# Mutational analysis of a minibinder against Immunity protein 21

A tyrosine near the C terminus of the target, Immunity protein 21 of a polymorphic toxin system, marked one side of a site formed mainly by β-strands. A 77-residue minibinder against this site was mutated in successive designs, each built on and compared with the best so far, the incumbent. All structures and binding effects described here were computed, not measured.

Target sequence: MIRVYTPVGHAVVVWRGEPNEAAGRHFIEWTVGEDILWGVNTRPALLAEPGVWEEAGRVVLRGRLELVEEPVAVLAVGDSQVLLEVGSPPPPDNIDGTWVEISLAVETVELYPYSL

Starting binder sequence: MKKTVREIRREIREEAIENGLEKEFKKAFVGIEASGVDDENPNPEDLRFSKEEIEEAREFRKIITEKIVERLREQKQ

This is the structural model for those sequences.
């Protein structure tokens, strides 16, 4: 596990790159291993701004949610885009394009670095 | 029986690797982050990528998202 720093905050996540190469600037592929569940791990945001932080030992992502086509969703966290799967209960249709906060278990948030 | 979004993403990734296109696939959902495991004070300016890099990543995201949606639709048949 590592602490990732982004332009909009930091959190502890699972690092899937080499441990001795974790430091420095990376392009990161975000992966999330749990579904978003409206009213359970996903809620309307209190602020209309991107964020990455920790709360109660979980990773919290705040961003604009795009409901592409159920069950496919994408969370825009600043310039980063995180692919998500919608579970049950799903967000209502009126949530599309709005700011949400998603609380995730650390072990389900995996970051894959690579060079462009 | 039905594949999840995550399973379909993994399949598309594996196909990209087999065809020598892993770099292009990774651009689809790349975030622009610093990984400073023990560095609590990274310079925010060092976390920026160029406008061109960001736009390229967003284009690949659209391509991959469309492929995922297509495969999900196909498994309804």
């Amino acid at each position: 596990m590592i602490r990732v720093y982004t332009p909009v905050g930091h959190a502890v996540v699972v690092w899937r790159g080499e441990p001795n190469e974790a430091a420095g600037r990376h392009f990161i592929e975000w992966t999330v291993g749990e579904d978003i569940l409206w009213g359970v791990n996903t809620r309307p945001a209190l602020l209309a701004e991107p964020g990455v932080w920790e709360e109660a030992g979980r990773v919290v992502l705040r961003g604009r949610l795009e409901l592409v086509e159920e069950p496919v969703a994408v969370l825009a966290v600043g310039d980063s885009q995180v692919l998500l799967e919608v579970g049950s209960p799903p967000p209502p249709d009126n949530i599309d394009g709005t700011w949400v906060e998603i609380s995730l278990a650390v072990e389900t948030v995996e970051l894959y670095p690579y060079s462009l | 029986m039905k594949k999840t979004v995550r399973e379909i993403r993994r399949e598309i990734r594996e196909e990209a690797i087999e065809n020598g296109l892993e770099k292009e696939f990774k651009k689809a959902f790349v975030g622009i982050e610093a990984s400073g495991v023990d560095d609590e004070n990274p310079n925010p300016e060092d976390l920026r990528f160029s406008k061109e890099e960001i736009e390229e990543a967003r284009e690949f995201r659209k391509i991959i998202t469309e492929k995922i949606v297509e495969r999900l639709r196909e498994q309804k048949q």

In the starting model, the binder's single strand formed backbone hydrogen bonds with target Y5, G24, H26 and I28. Its three helices converged on target L83, and the loop after the strand lay against target Y5, T6 and P7.

## Helices 3 and 2 and the loop

When the binder took on I68W, its predicted engagement with the target was impaired. I68 in helix 3 had rested against target L83, whereas the tryptophan variant could not be placed reliably. The indole may have been too large for this position, although the uncertain model could not confirm that.

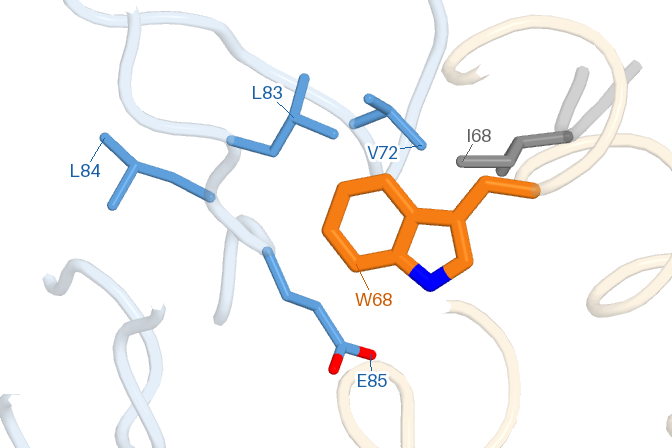
I68W near target V72, L83 and E85, with the old side chain in gray, the new one in orange and target residues in blue. Only one of the repeated predictions is pictured each time, with dashes for its possible hydrogen bonds; the text counts only contacts that most of the models share.

With E53L/T65I introduced into helix 3, predicted binding stayed about the same, and the starting design remained the incumbent. L53 met target L116, where the glutamate had only grazed target F27, but I65 made less contact with target V68 than the threonine had. The salt bridge from binder R61 to target E66 was also lost, so gains and losses may have cancelled.

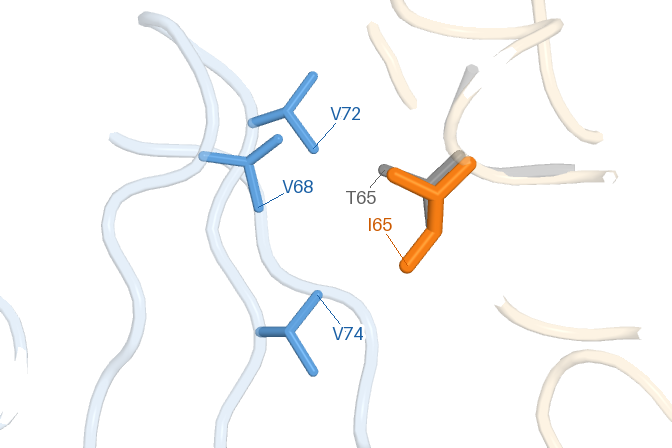
T65I beside target V68, V72 and V74.

When K26V/R73M was modeled, the complex was essentially unaffected, and neither mutation was kept. In helix 2, V26 retained the lysine's contact with target Y114 and added target L116. In helix 3, M73 gave up the arginine's salt bridge to target E69. The added nonpolar contact plausibly offset the lost charge pair.

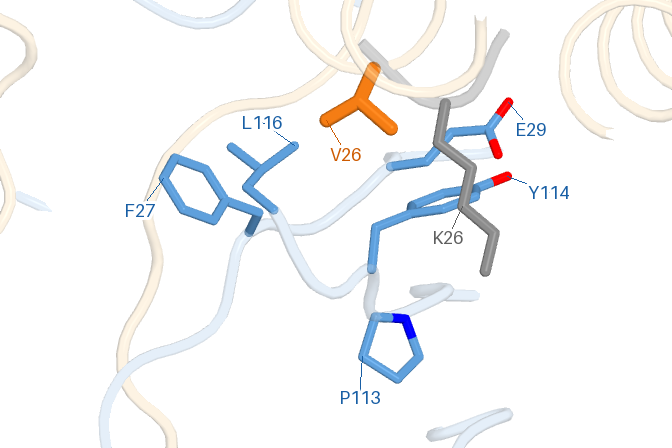
K26V with target E29, Y114 and L116.

When K26R/D46Y was introduced into the incumbent, predicted binding improved, and both mutations were carried forward. R26 still lay against target Y114, but also formed a salt bridge with target E29 and a hydrogen bond to the backbone of target P113, as suits a long side chain with several donors. In the loop, Y46 covered target T6 and P7, where aspartate had only brushed target R25. Either mutation could have supplied the gain, which came despite the loss of binder R13's salt bridge to target E29.

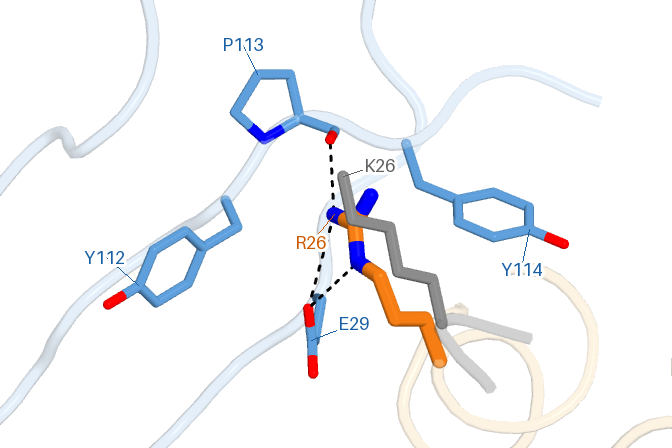
K26R with target E29, P113 and Y114.

## The strand and its flanking contacts

For S35L/D39E/Y46D, the prediction was reduced binding. On the strand, L35 gained contact with target V4 and I28, but the backbone hydrogen bonds that S35 and loop residue D39 had made to target Y5 in the incumbent disappeared. Restoring D46 also removed the ring from target T6 and P7. Together, these losses apparently outweighed the leucine's packing.

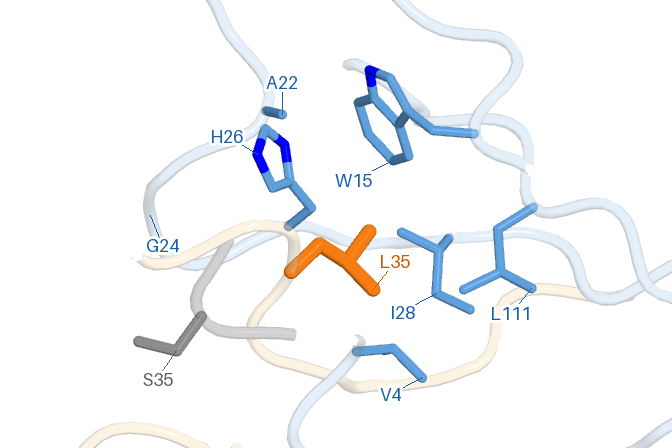
S35L among target V4, W15, I28 and L111.

Against the target, A34E made for a worse predicted binder. This strand position kept its backbone pairing with target H26 but lost the alanine's contact with target I28, and binder R58 lost a salt bridge to target D79. The carboxylate found no partner, which may have left the cost of its desolvation unpaid.

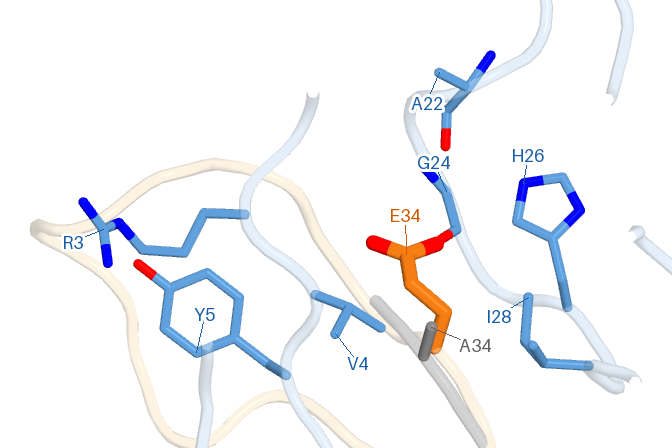
A34E near target Y5, H26 and I28.

Once the binder took on R26L/F29L in helix 2, its modeled engagement was severely impaired. L26 still touched target Y114 but could not reproduce the arginine's polar bonds to target E29 and P113. L29 lay against target E29 instead of target L83, the phenylalanine's nonpolar partner. Both changes probably contributed, though their effects were not separated.

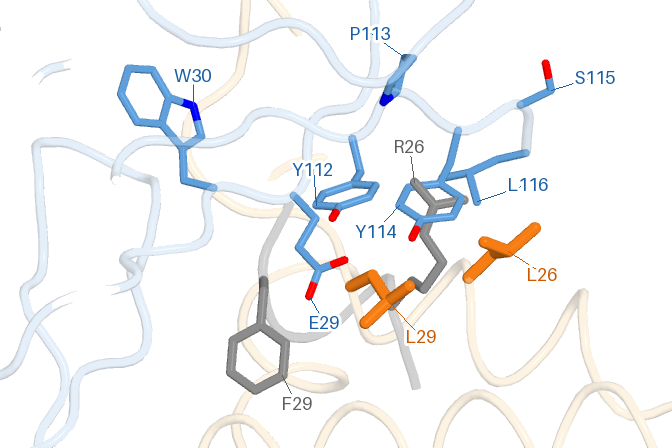
R26L/F29L with target E29, W30, P113 and Y114.

With I32T/Y46N/R48K introduced, predicted binding weakened. On the strand, I32 had nestled among target T6, W30, V77 and S80, while the smaller, polar threonine only skimmed target D79 and S80. In the loop, N46 exchanged the tyrosine's packing for a backbone hydrogen bond to target R25. K48 reached target P7 and R25, where arginine had made little contact, but this seemingly did not replace the lost hydrophobic surface.

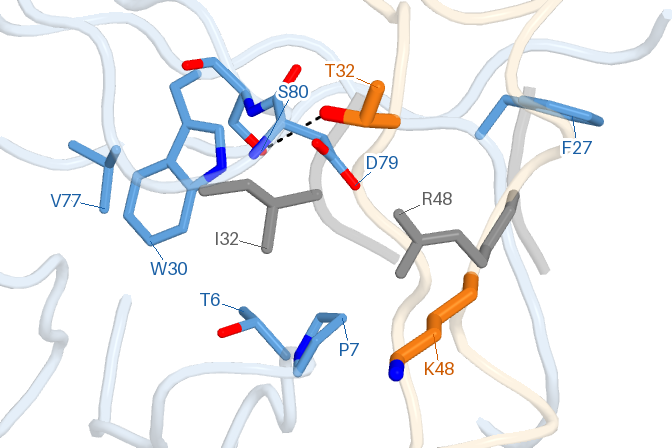
I32T/R48K with target T6, P7, W30, V77 and S80.

When V30P was modeled, the complex was destabilized. At the start of the strand, V30 had contacted target F27, I28, E29 and Y114, whereas proline made only glancing contacts. Proline restricts the backbone and lacks an amide hydrogen, so it may have distorted the entry into the strand.

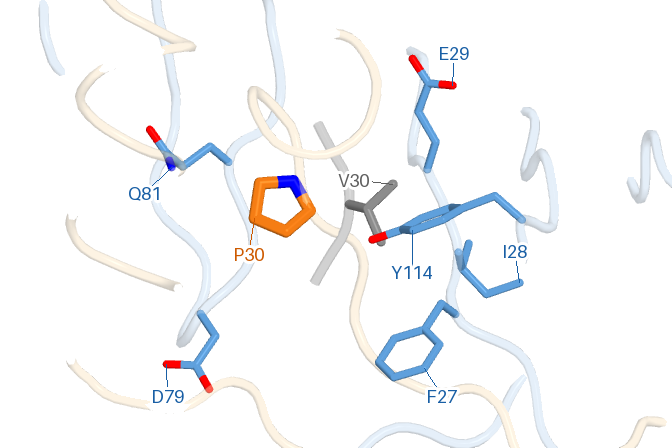
V30P near target F27, I28, E29 and Y114.

When R61A was introduced into the incumbent, computed binding was weakened. From helix 3, R61 had formed a salt bridge with target E66, lain along target V74 and hydrogen-bonded to target Q81. Alanine kept only a contact with target Q81, suggesting that the position benefited from both reach and charge.

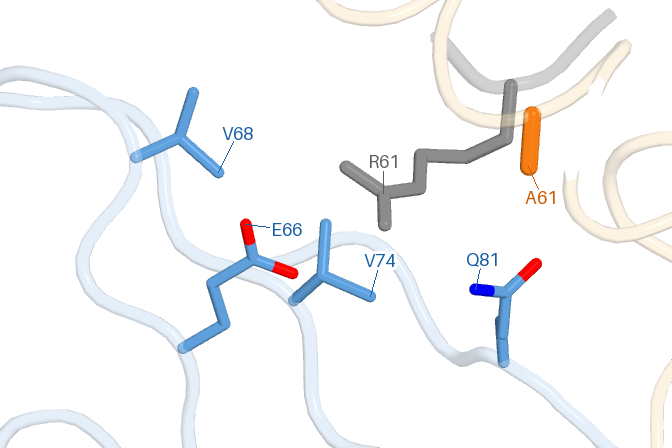
R61A with target E66, V74 and Q81.

The prediction for E33V was enhanced binding, and this design became the incumbent. In the previous incumbent, strand residue E33 had contacted only target F27. V33 settled among target V4, I28 and L111 and paired its backbone with target H26. A β-branched, nonpolar residue likely suited both the strand geometry and this hydrophobic pocket better than a carboxylate.

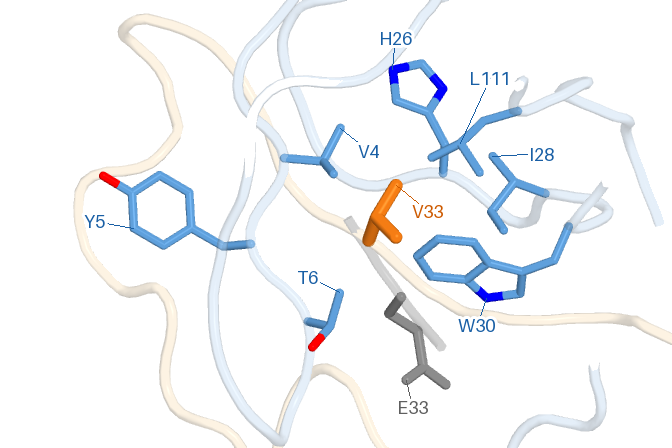
E33V among target V4, H26, I28 and L111.

## Helix 2 at the approach to the strand

K23H/F29I made for a far worse binder in the prediction. H23 lost the lysine's hydrogen bond to the backbone of target L116 and found no stable partner. F29 had paired its backbone with target W30 and rested on target Q81, V82 and L83, whereas I29 faced target I28, E29 and Y114. Binder R26 also lost its bonds to target E29 and P113, suggesting that the helix had shifted.

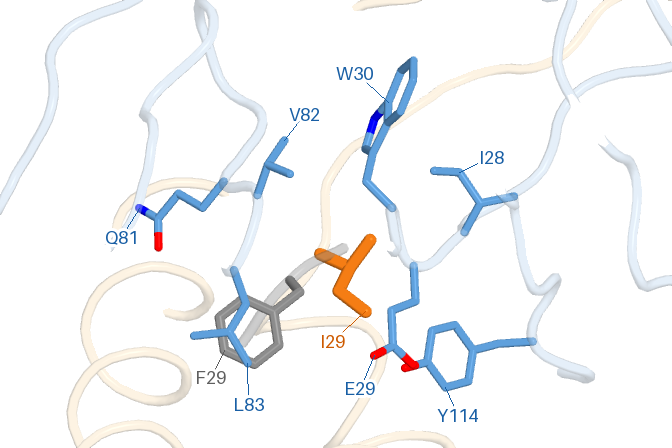
F29I with target E29, W30, Q81, L83 and Y114.

When the binder took on A28N, its expected engagement was greatly impaired. A28 had only grazed target Q81, and N28 made no lasting contact, so the local contacts did not explain the size of the effect. Binder R9 and R26 both lost polar bonds to the target, hinting that the larger side chain disturbed how the helices were seated.

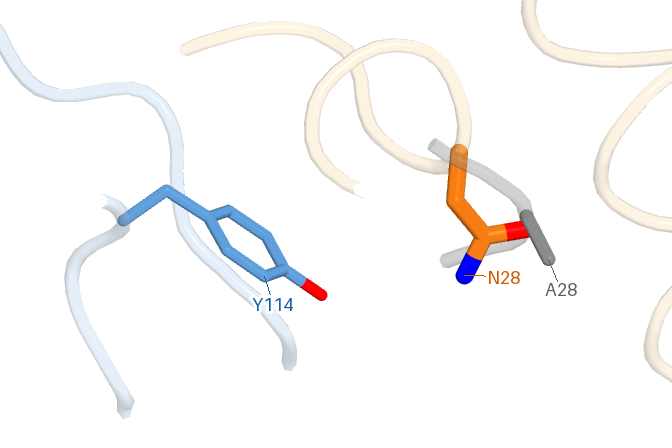
A28N shown with target Y114.

## The strand, the loop and the helical rim

With A34K/S35A/F49L introduced, predicted binding improved greatly, and all three mutations were carried forward. On the strand, K34 and A35 preserved backbone pairing with target Y5 and G24, respectively, and A35 traded the serine's hydrogen bond to target R3 for nonpolar contact with target W15. In the loop, L49 stayed on target D79 but lost the phenylalanine's contact with target F27.

Nearby, binder V33 reached target W15, while binder G36 and D39 gained backbone hydrogen bonds to target R3 and Y5. A more closely seated strand was a plausible explanation, but no single mutation could be credited.

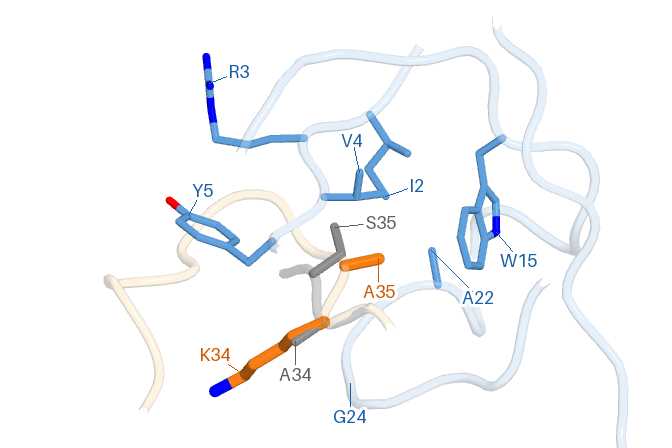
A34K/S35A with target R3, Y5, W15 and G24.

When V30P was modeled on this new incumbent, the complex was strongly destabilized. P30 retained the backbone hydrogen bond to target S80 but lost the valine's contact with target Y114. Binder R26 also released the backbone of target Y112 and P113. Both proline designs thus disturbed R26, consistent with strain spreading from the strand into helix 2.

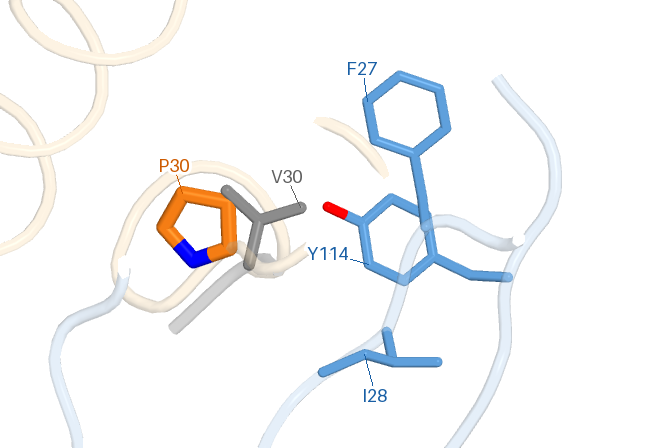
V30P beside target F27, I28 and Y114.

When L47I was introduced into the incumbent's loop, predicted binding was weakened. Leucine had spanned target Y5, T6 and P7, and isoleucine no longer reached the tyrosine. Because these side chains are isomers, the difference probably reflected shape, with isoleucine branching closer to the backbone.

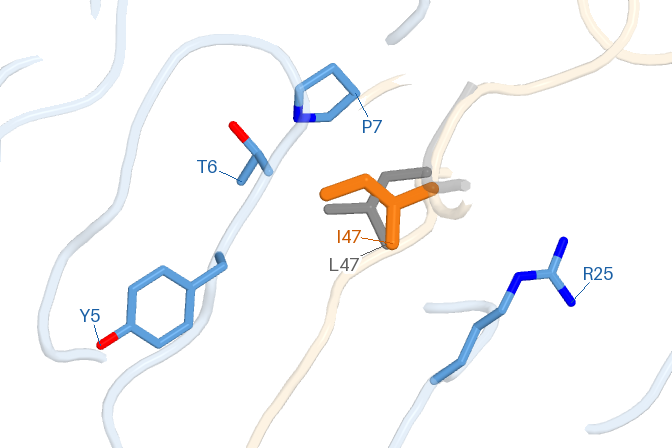
L47I against target Y5, T6 and P7.

For V5R/R26Y/L72G, the prediction was sharply reduced binding. In helix 1, R5 stayed near target P71 and E85 but lost the valine's contact with target L83. Y26 engaged target Y114 without the arginine's bonds to target E29, Y112 and P113. G72 removed the leucine from target P71 and may also have loosened helix 3, since glycine favors helices poorly. Any of the three could have driven the decline.

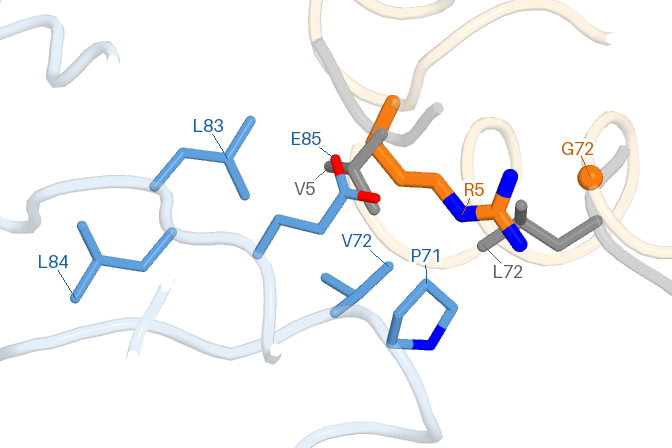
V5R/L72G with target P71, L83 and E85.

Against the target, V33Y made for a far worse predicted binder. The tyrosine kept the strand's backbone pairing with target H26 and contacts with target V4, W15 and I28, but reached toward target I2 instead of L111. Binder A35 lost contact with target W15, and binder D39 lost its bond to target Y5. The ring probably overfilled the pocket and displaced the adjoining segment.

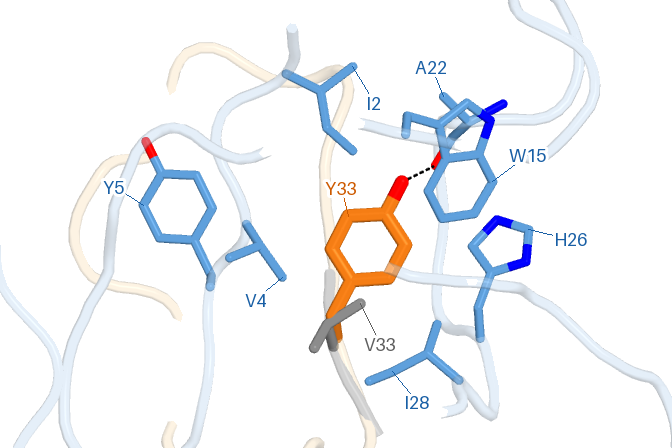
V33Y among target I2, V4, W15 and I28.

## The complete interface

The best design combined K26R/E33V/A34K/S35A/D46Y/F49L. It was predicted to bind far better than the starting design, and its interface was modeled with confidence.

Final binder sequence: MKKTVREIRREIREEAIENGLEKEFRKAFVGIVKAGVDDENPNPEYLRLSKEEIEEAREFRKIITEKIVERLREQKQ

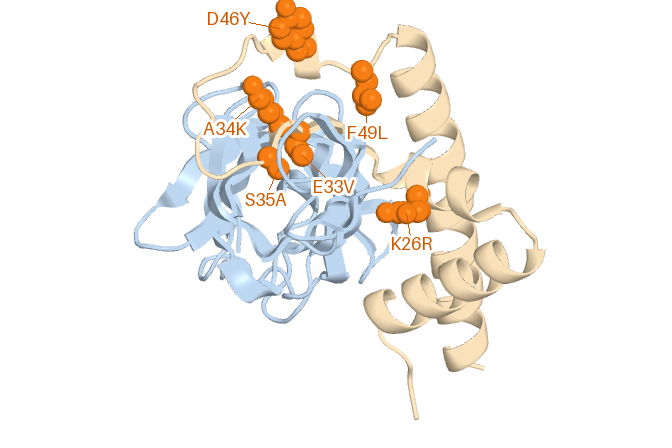
The whole final complex, with the target in pale blue, the binder in pale orange and side chains that differ from the start as orange spheres.

The predictions favored a binder strand whose backbone paired with target R3, Y5, G24, H26 and I28, with compact nonpolar side chains facing the pocket around target V4, W15 and L111. The clearest case was binder position 33, where valine outperformed both glutamate and tyrosine. Lysine at 34 and alanine at 35 were supported only jointly with leucine at 49. Proline at 30 and glutamate at 34 were each disfavored.

Around the strand, the models favored long, positively charged side chains at acidic sites, with binder R26 at target E29 and binder R61 at target E66, although position 26 was never varied alone. In the binder's loop, leucine was preferred to isoleucine at 47. Designs that replaced binder V5, F29, I32, Y46 or L72 fared worse, always alongside other mutations, which tentatively supported keeping nonpolar or aromatic residues there. Added bulk was best avoided at binder positions 28 and 68, where the predictions preferred alanine to asparagine and isoleucine to tryptophan.